The starting design is an 89-residue minibinder of three helices, set against a BadM/Rrf2 family transcriptional regulator from Thermanaerovibrio acidaminovorans. All the structures and binding outcomes here come from a prediction model, not from experiments.

Here is the target: MGNVIRFSEATSIALHACLLLSAPGAGRMTSGELASRIGASEAHLSKVVQHLTRAGILRSKSGPGGGVELAADPSRLKLLDVYEAMEGKSSKGGCPLGKGLCPFGGRCLFGGLMGRVEDQVLDFLARTTLGDFWKGERQFVD

And here is the starting binder: SSELDEAIDLLRNLLEALESLDLSYPIQRRYFRDFHGMYRFIGFMAANRAIRNNPDDREKIREIRRLARRLRRRFREKWDEVEEIEANQ

The two are predicted to dock like this:
Amino acid sequence: MGNVIRFSEATSIALHACLLLSAPGAGRMTSGELASRIGASEAHLSKVVQHLTRAGILRSKSGPGGGVELAADPSRLKLLDVYEAMEGKSSKGGCPLGKGLCPFGGRCLFGGLMGRVEDQVLDFLARTTLGDFWKGERQFVD
Amino acid sequence: SSELDEAIDLLRNLLEALESLDLSYPIQRRYFRDFHGMYRFIGFMAANRAIRNNPDDREKIREIRRLARRLRRRFREKWDEVEEIEANQ
Repeated sequence: MGNVIRFSEATSIALHACLLLSAPGAGRMTSGELASRIGASEAHLSKVVQHLTRAGILRSKSGPGGGVELAADPSRLKLLDVYEAMEGKSSKGGCPLGKGLCPFGGRCLFGGLMGRVEDQVLDFLARTTLGDFWKGERQFVD
Repeated sequence: SSELDEAIDLLRNLLEALESLDLSYPIQRRYFRDFHGMYRFIGFMAANRAIRNNPDDREKIREIRRLARRLRRRFREKWDEVEEIEANQ
């Protein structure tokens, strides 16, 4: 199977939401609070939450005191699980332009660089859990 | 140690990949749009984890922060370029 690693805005929102919900003591957060912290519209977040709930990664409760929470232990949830729930199964390697044939006549424009980047990204997703970000007290680089 | 070096290597490779794109080609603009989330989120997450786990190597942490700032700026500049090109087509 051909193998552009895709990373949509929806997937970015999904990972960000799961990360916020994985913080020690975070518990349940409303969709509005999550949307505000992520900088996404509530409508877009709601669609992402629906998708992740269907995948068994999140749980939601309606009504007063309701909101969204992780459905599983953050120390066991890999970033790859969240990625694949949003983007589907990925494999390492392949041309990042998504085709079996190079549109530029067989000359690789990227010299293998994009394959290396893709491998590094997939390896990171596979090795990292949501809980890994809450060891210690350091701030994000963002 | 090697985790900080891995983050530096990832950020350098992401930046090099971004700079290698010729945005005059529609297929490369499509890749750029798909690539956007990959490097913004994964590179920064890897950098954050590496710094959190290895807080004492100030020189490598400074390099990571420099690479991340440049990557964010260059991506935004290229995003604006893509939007301008596509608005004129």

The binder's first helix lies along target Leu113, Met114 and Gln120. Its second lays hydrophobic side chains against target Phe7, Leu15, Phe124 and Phe133, while the third contributes little. Each candidate mutates the binder and is compared with the incumbent, the best design so far.

We begin with E16H, Q28E and A68S, a predicted loss. His16 still touches target Leu113, Glu28 moves from target Phe104 to Leu97, and Ser68 finds no partner. Binder Arg72 also loses its salt bridge to target Asp142. Putting a charge beside oily residues may contribute.

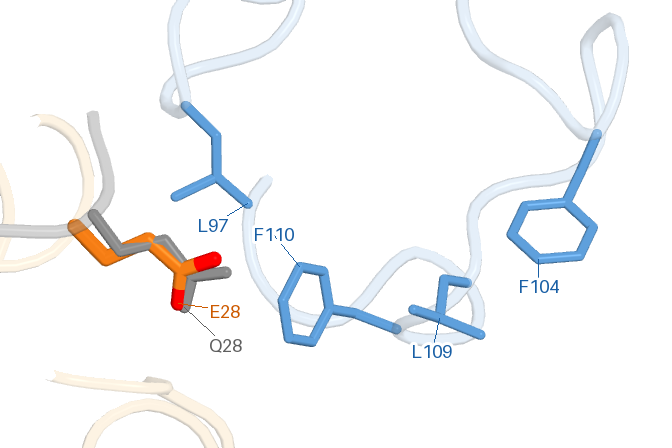
Q28E near target Leu97, Phe104, Leu109 and Phe110, with the old side chain gray, the new one orange and target residues blue. Here and below, any dashes link polar atoms that lie close in one sampled model; only those that persist from model to model count as bonds in the text.

Next, I27L with D34N gives a predicted gain. In helix 2, Leu27 trades target Pro103 for Leu97. Asp34 only grazed the target, whereas Asn34, whose amide can donate a hydrogen bond, forms one with the backbone of target Ile5. Binder Tyr31 also bonds to target Glu118. Either mutation could be responsible, and both enter the incumbent.

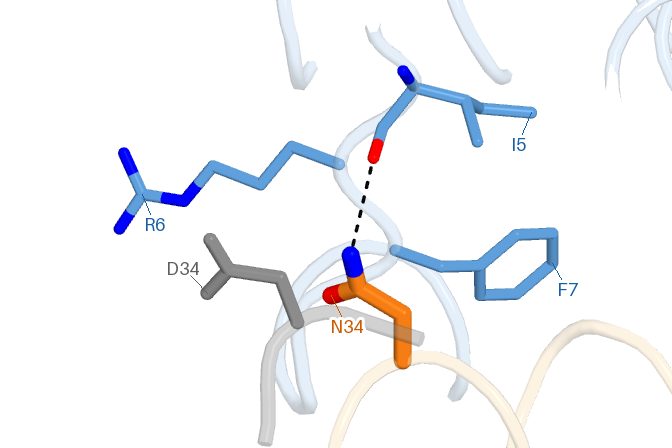
D34N beside target Ile5, Arg6 and Phe7.

D9S and M45A bring a predicted loss. Ser9 preserves the hydrogen bond to target Gln120. Met45 reached target Leu19, Leu79, Phe124 and Phe133, but alanine touches only the phenylalanines, probably leaving a hydrophobic hollow underfilled.

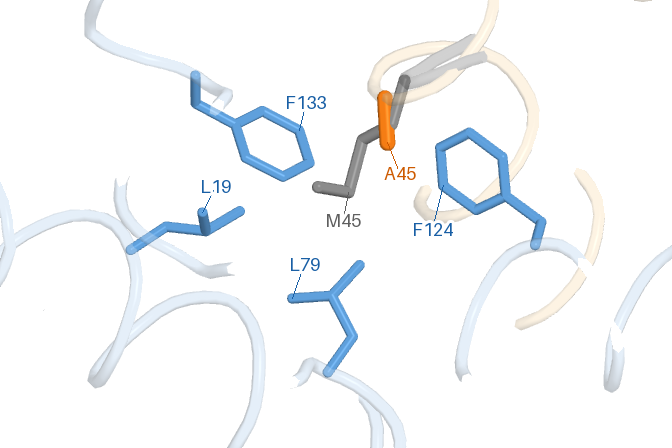
M45A among target Leu19, Leu79, Phe124 and Phe133.

With L10A, S20L and I64V, the predicted loss is large. Leu10 had rested on target Gln120 and Ser20 on Phe110, while Ile64 was peripheral. The model cannot place this binder reliably, so there are no new contacts to explain the result.

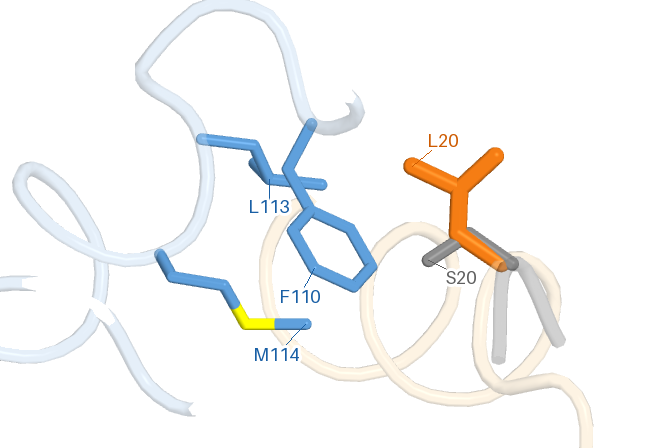
S20L with target Phe110, Leu113 and Met114.

E6Y, E16Q and Y31E produce a large predicted loss. Tyr6 adds contact with target Gln120 and Phe124, and Gln16 stays on Leu113. Glu31, however, gives up the tyrosine's packing against target Pro96 and Met114 and its bond to Glu118. A negative charge near that glutamate may be unwelcome.

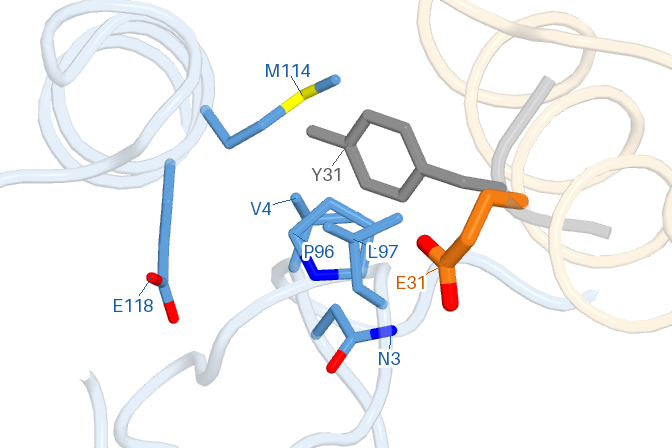
Y31E with target Asn3, Val4, Pro96, Leu97, Met114 and Glu118.

Now take L14W, Q28F and F41S: a large predicted loss. Trp14 extends from target Val117 to Val121, and Phe28 adds Phe104, Leu109 and Phe110 to Leu97. Ser41 hydrogen-bonds to target Ser12, but removes a ring from the middle of helix 2. The added packing apparently cannot compensate, or the bulk is itself awkward.

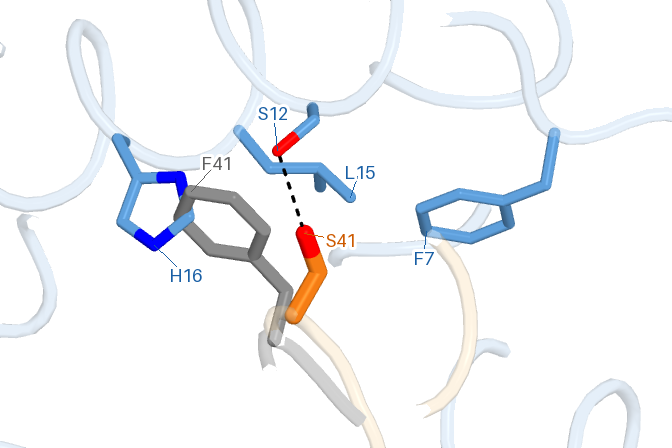
F41S beside target Phe7, Ser12, Leu15 and His16.

The pair E3A and L10I yields a large predicted loss. Position 3 has no lasting target contact either way. Ile10 keeps target Gln120 and adds Phe124, while binder Asn13 slips off Leu113. The contacts hardly explain so large an effect, though isoleucine's branch near the backbone suits a helix less well than leucine's shape.

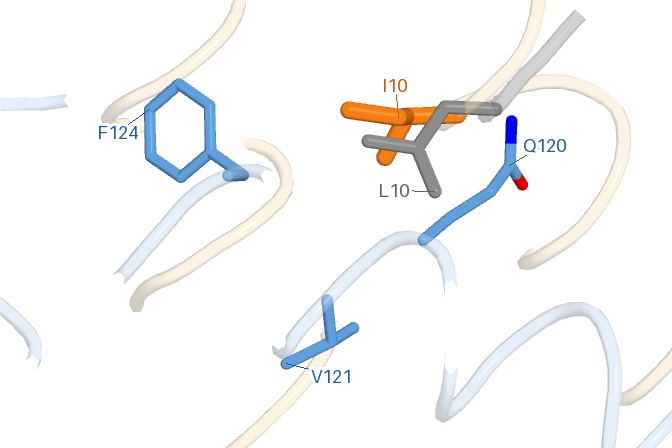
L10I against target Gln120, Val121 and Phe124.

A7F together with F44W delivers a predicted gain. Binder position 7, previously out of contact, now meets target Phe124. Position 44 leaves the target's tail for His16, Leu19 and Phe133, and hydrogen-bonds to His16; tryptophan offers both a broad ring and a donor. The binder shifts, and its Asn34 and Gly37 pair backbone to backbone with target Phe7. We carry both mutations forward.

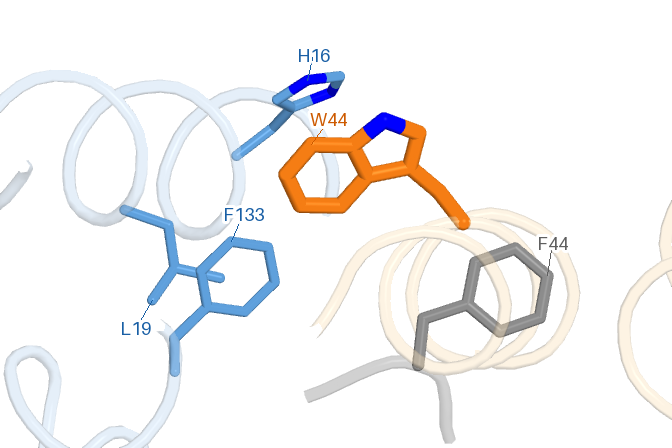
F44W with target His16, Leu19 and Phe133, the old binder laid onto the new pose.

For F35H, H36F and R58K, we see a large predicted loss. Phe35 leaned on target Ile5, which the more polar histidine only brushes. Phe36 loses the histidine's faint contacts, and position 58 stays out of reach. The binder moves and the backbone pairing with target Phe7 breaks, perhaps because Phe35 supported it.

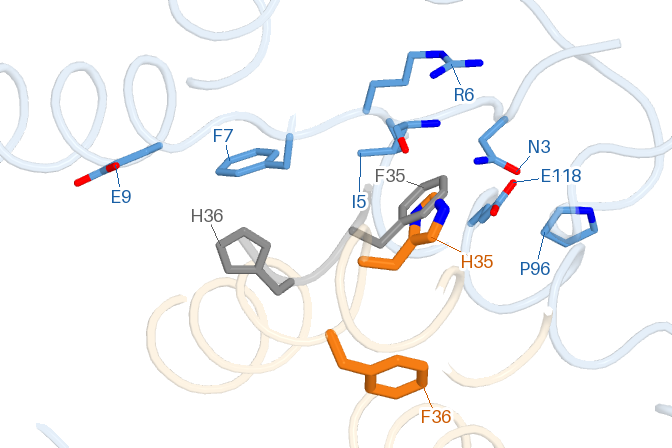
F35H and H36F near target Asn3, Ile5, Arg6, Phe7, Glu9, Pro96 and Glu118.

E3A with N13S comes out as a predicted loss. Ala3 merely skims target Phe140. Ser13 retains the hydrogen bond to target Gln120 but loses Leu113, and binder Asp9 lets go of Gln120. Asparagine's extra length may let it bond and pack at once.

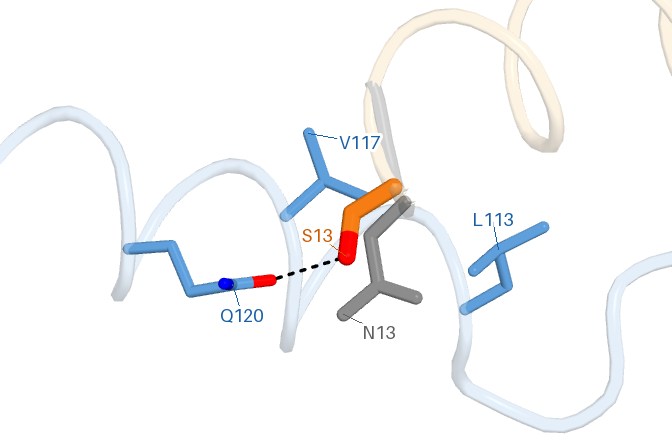
N13S with target Leu113, Val117 and Gln120.

Combining L10V and F41M leads to a large predicted loss. The pose changes, and Val10 moves from target Gln120 to Val117. Met41 keeps target Phe7 but exchanges Ser12, Leu15 and Leu19 for Ile5, Tyr83 and Leu125. A flexible chain may not hold the binder in place as a flat ring does.

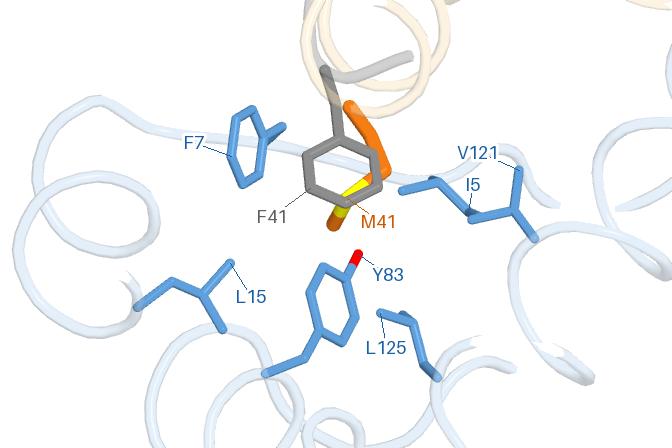
F41M among target Ile5, Phe7, Leu15, Tyr83, Val121 and Leu125, the old binder laid onto the new pose.

A17L, Y31Q and R69I make a predicted gain. Ala17 touched only target Leu113, while leucine also reaches Phe110, Met114 and Val117, plausibly filling that hydrophobic patch. Gln31 surrenders most of the tyrosine's packing, so that ring is evidently dispensable here, and Ile69 makes no steady contact. Binder Asn34 gains a hydrogen bond to target Arg6. All three join the incumbent.

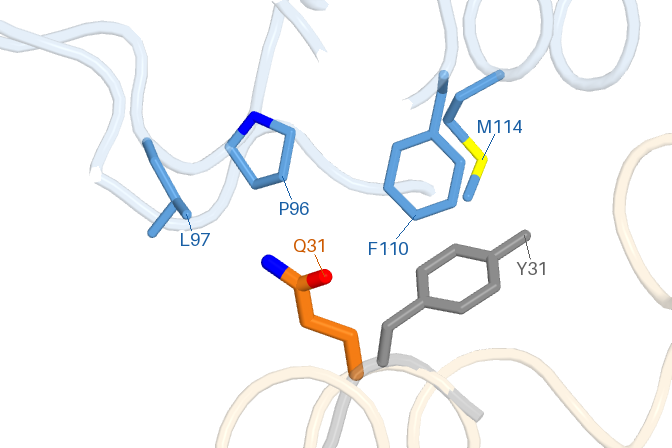
Y31Q near target Pro96, Leu97, Phe110 and Met114.

E6Q and F7M leave predicted binding essentially unchanged. The salt bridge to target Arg127 becomes a hydrogen bond, and Met7 takes over the contact with target Phe124. Each replacement seems to do a similar job, and we keep the incumbent.

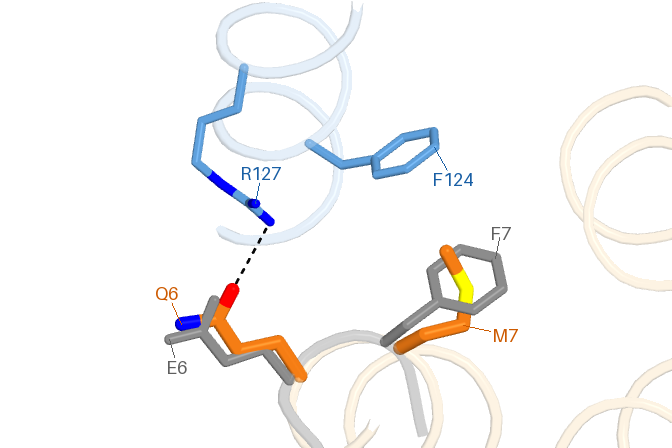
E6Q and F7M beside target Phe124 and Arg127.

From F35L and I51G comes a large predicted loss. Leu35 leaves target Val4 and Met114 and scarcely reaches Ile5. In the loop, Gly51 loses the backbone bond to target Glu137. The binder shifts, and its Asn34 releases target Arg6 and Phe7.

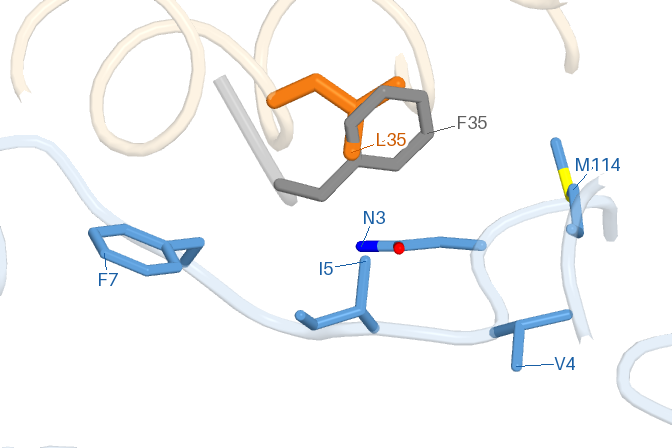
F35L with target Asn3, Val4, Ile5, Phe7 and Met114.

When Q28G accompanies F35L, the result is a large predicted loss. Gln28 had only faint contact with target Phe104 and Leu109; glycine has none and may loosen the helix. Leu35 again leaves target Val4 and Met114, the pose shifts, and the same Asn34 bonds break. The repetition points toward the missing ring at 35.

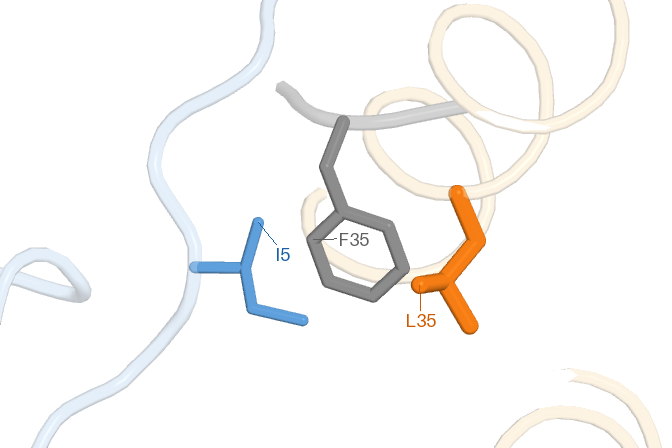
F35L beside target Ile5, the old binder laid onto the new pose.

S20R and F41L register a large predicted loss. Where serine grazed target Phe110, Arg20 bonds to the backbone there and at Leu109. But Leu41 keeps only target Phe7 and Leu15, dropping Ser12, Leu19 and Leu79, and the backbone pairing with target Phe7 goes. Hydrophobicity alone seems insufficient at 41.

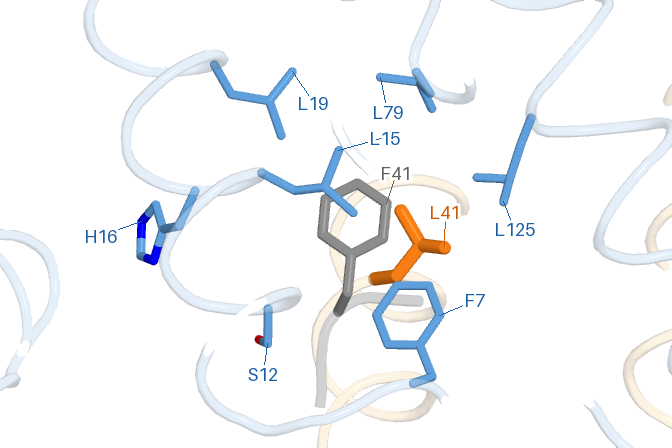
F41L among target Phe7, Ser12, Leu15, His16, Leu19, Leu79 and Leu125.

A predicted loss follows L17H and R65W. His17 keeps target Phe110, Leu113 and Met114 but loses Val117, and its polar ring probably suits this oily patch less well. In helix 3, Trp65 gives up target Gln139 for a glancing touch on Val141.

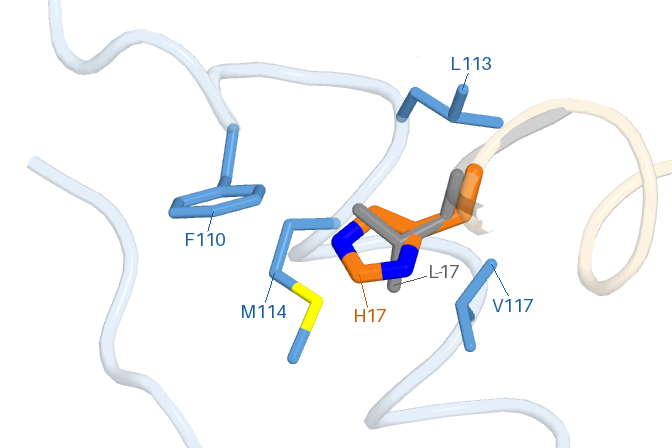
L17H against target Phe110, Leu113, Met114 and Val117.

N34D with I51G makes no real predicted difference. Asp34 turns the hydrogen bond with target Arg6 into a salt bridge and keeps the backbone pairing with Phe7. Gly51 holds its backbone bond to target Glu137 this time, although binder Ala50 loses its hold on Phe133 and Trp134. This tolerance further implicates F35L in the earlier pairing with I51G. The incumbent stays.

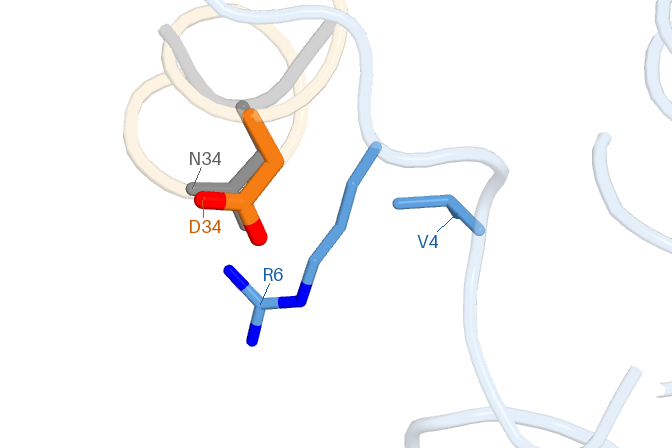
N34D near target Val4 and Arg6.

The best design overall carries A7F, A17L, I27L, Y31Q, D34N, F44W and R69I. It is a large predicted gain over the start, with a confidently modelled interface.

Its sequence is: SSELDEFIDLLRNLLELLESLDLSYPLQRRQFRNFHGMYRFIGWMAANRAIRNNPDDREKIREIRRLAIRLRRRFREKWDEVEEIEANQ

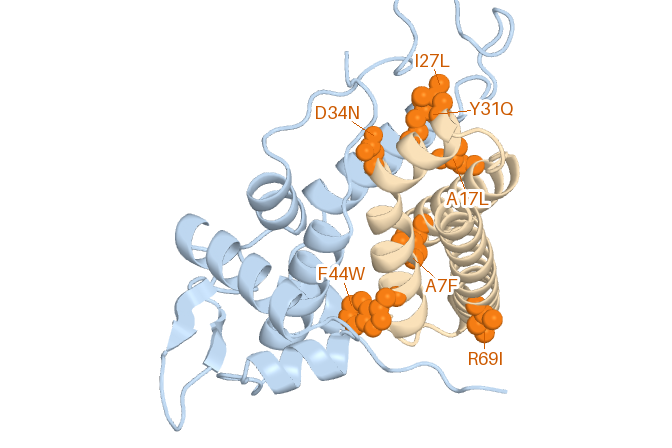
The final complex, with the target pale blue, the binder pale orange and side chains that differ from the start as orange spheres.

So what does this target want? Since mutations always came in groups, each preference is an inference. On binder helix 2, the predictions favor aromatic rings: Phe35 against target Val4 and Met114, Phe41 among Phe7, Leu15 and Leu19, and Trp44 bonded to His16. They also favor a long hydrophobic side chain at 45, and backbone pairing from binder positions 34 and 37 to target Phe7, with asparagine or aspartate at 34 facing Arg6.

On helix 1, they favor leucine at 17 for the patch around target Leu113, leucine at 10 and asparagine at 13 beside Gln120, and phenylalanine or methionine at 7 against Phe124. They argue against replacing Phe35, Phe41 or Leu10, even with other hydrophobic residues, and more tentatively against shortening Met45 or enlarging Ser20. Above all, they disfavor adding contacts elsewhere at the expense of the rings that appear to seat helix 2.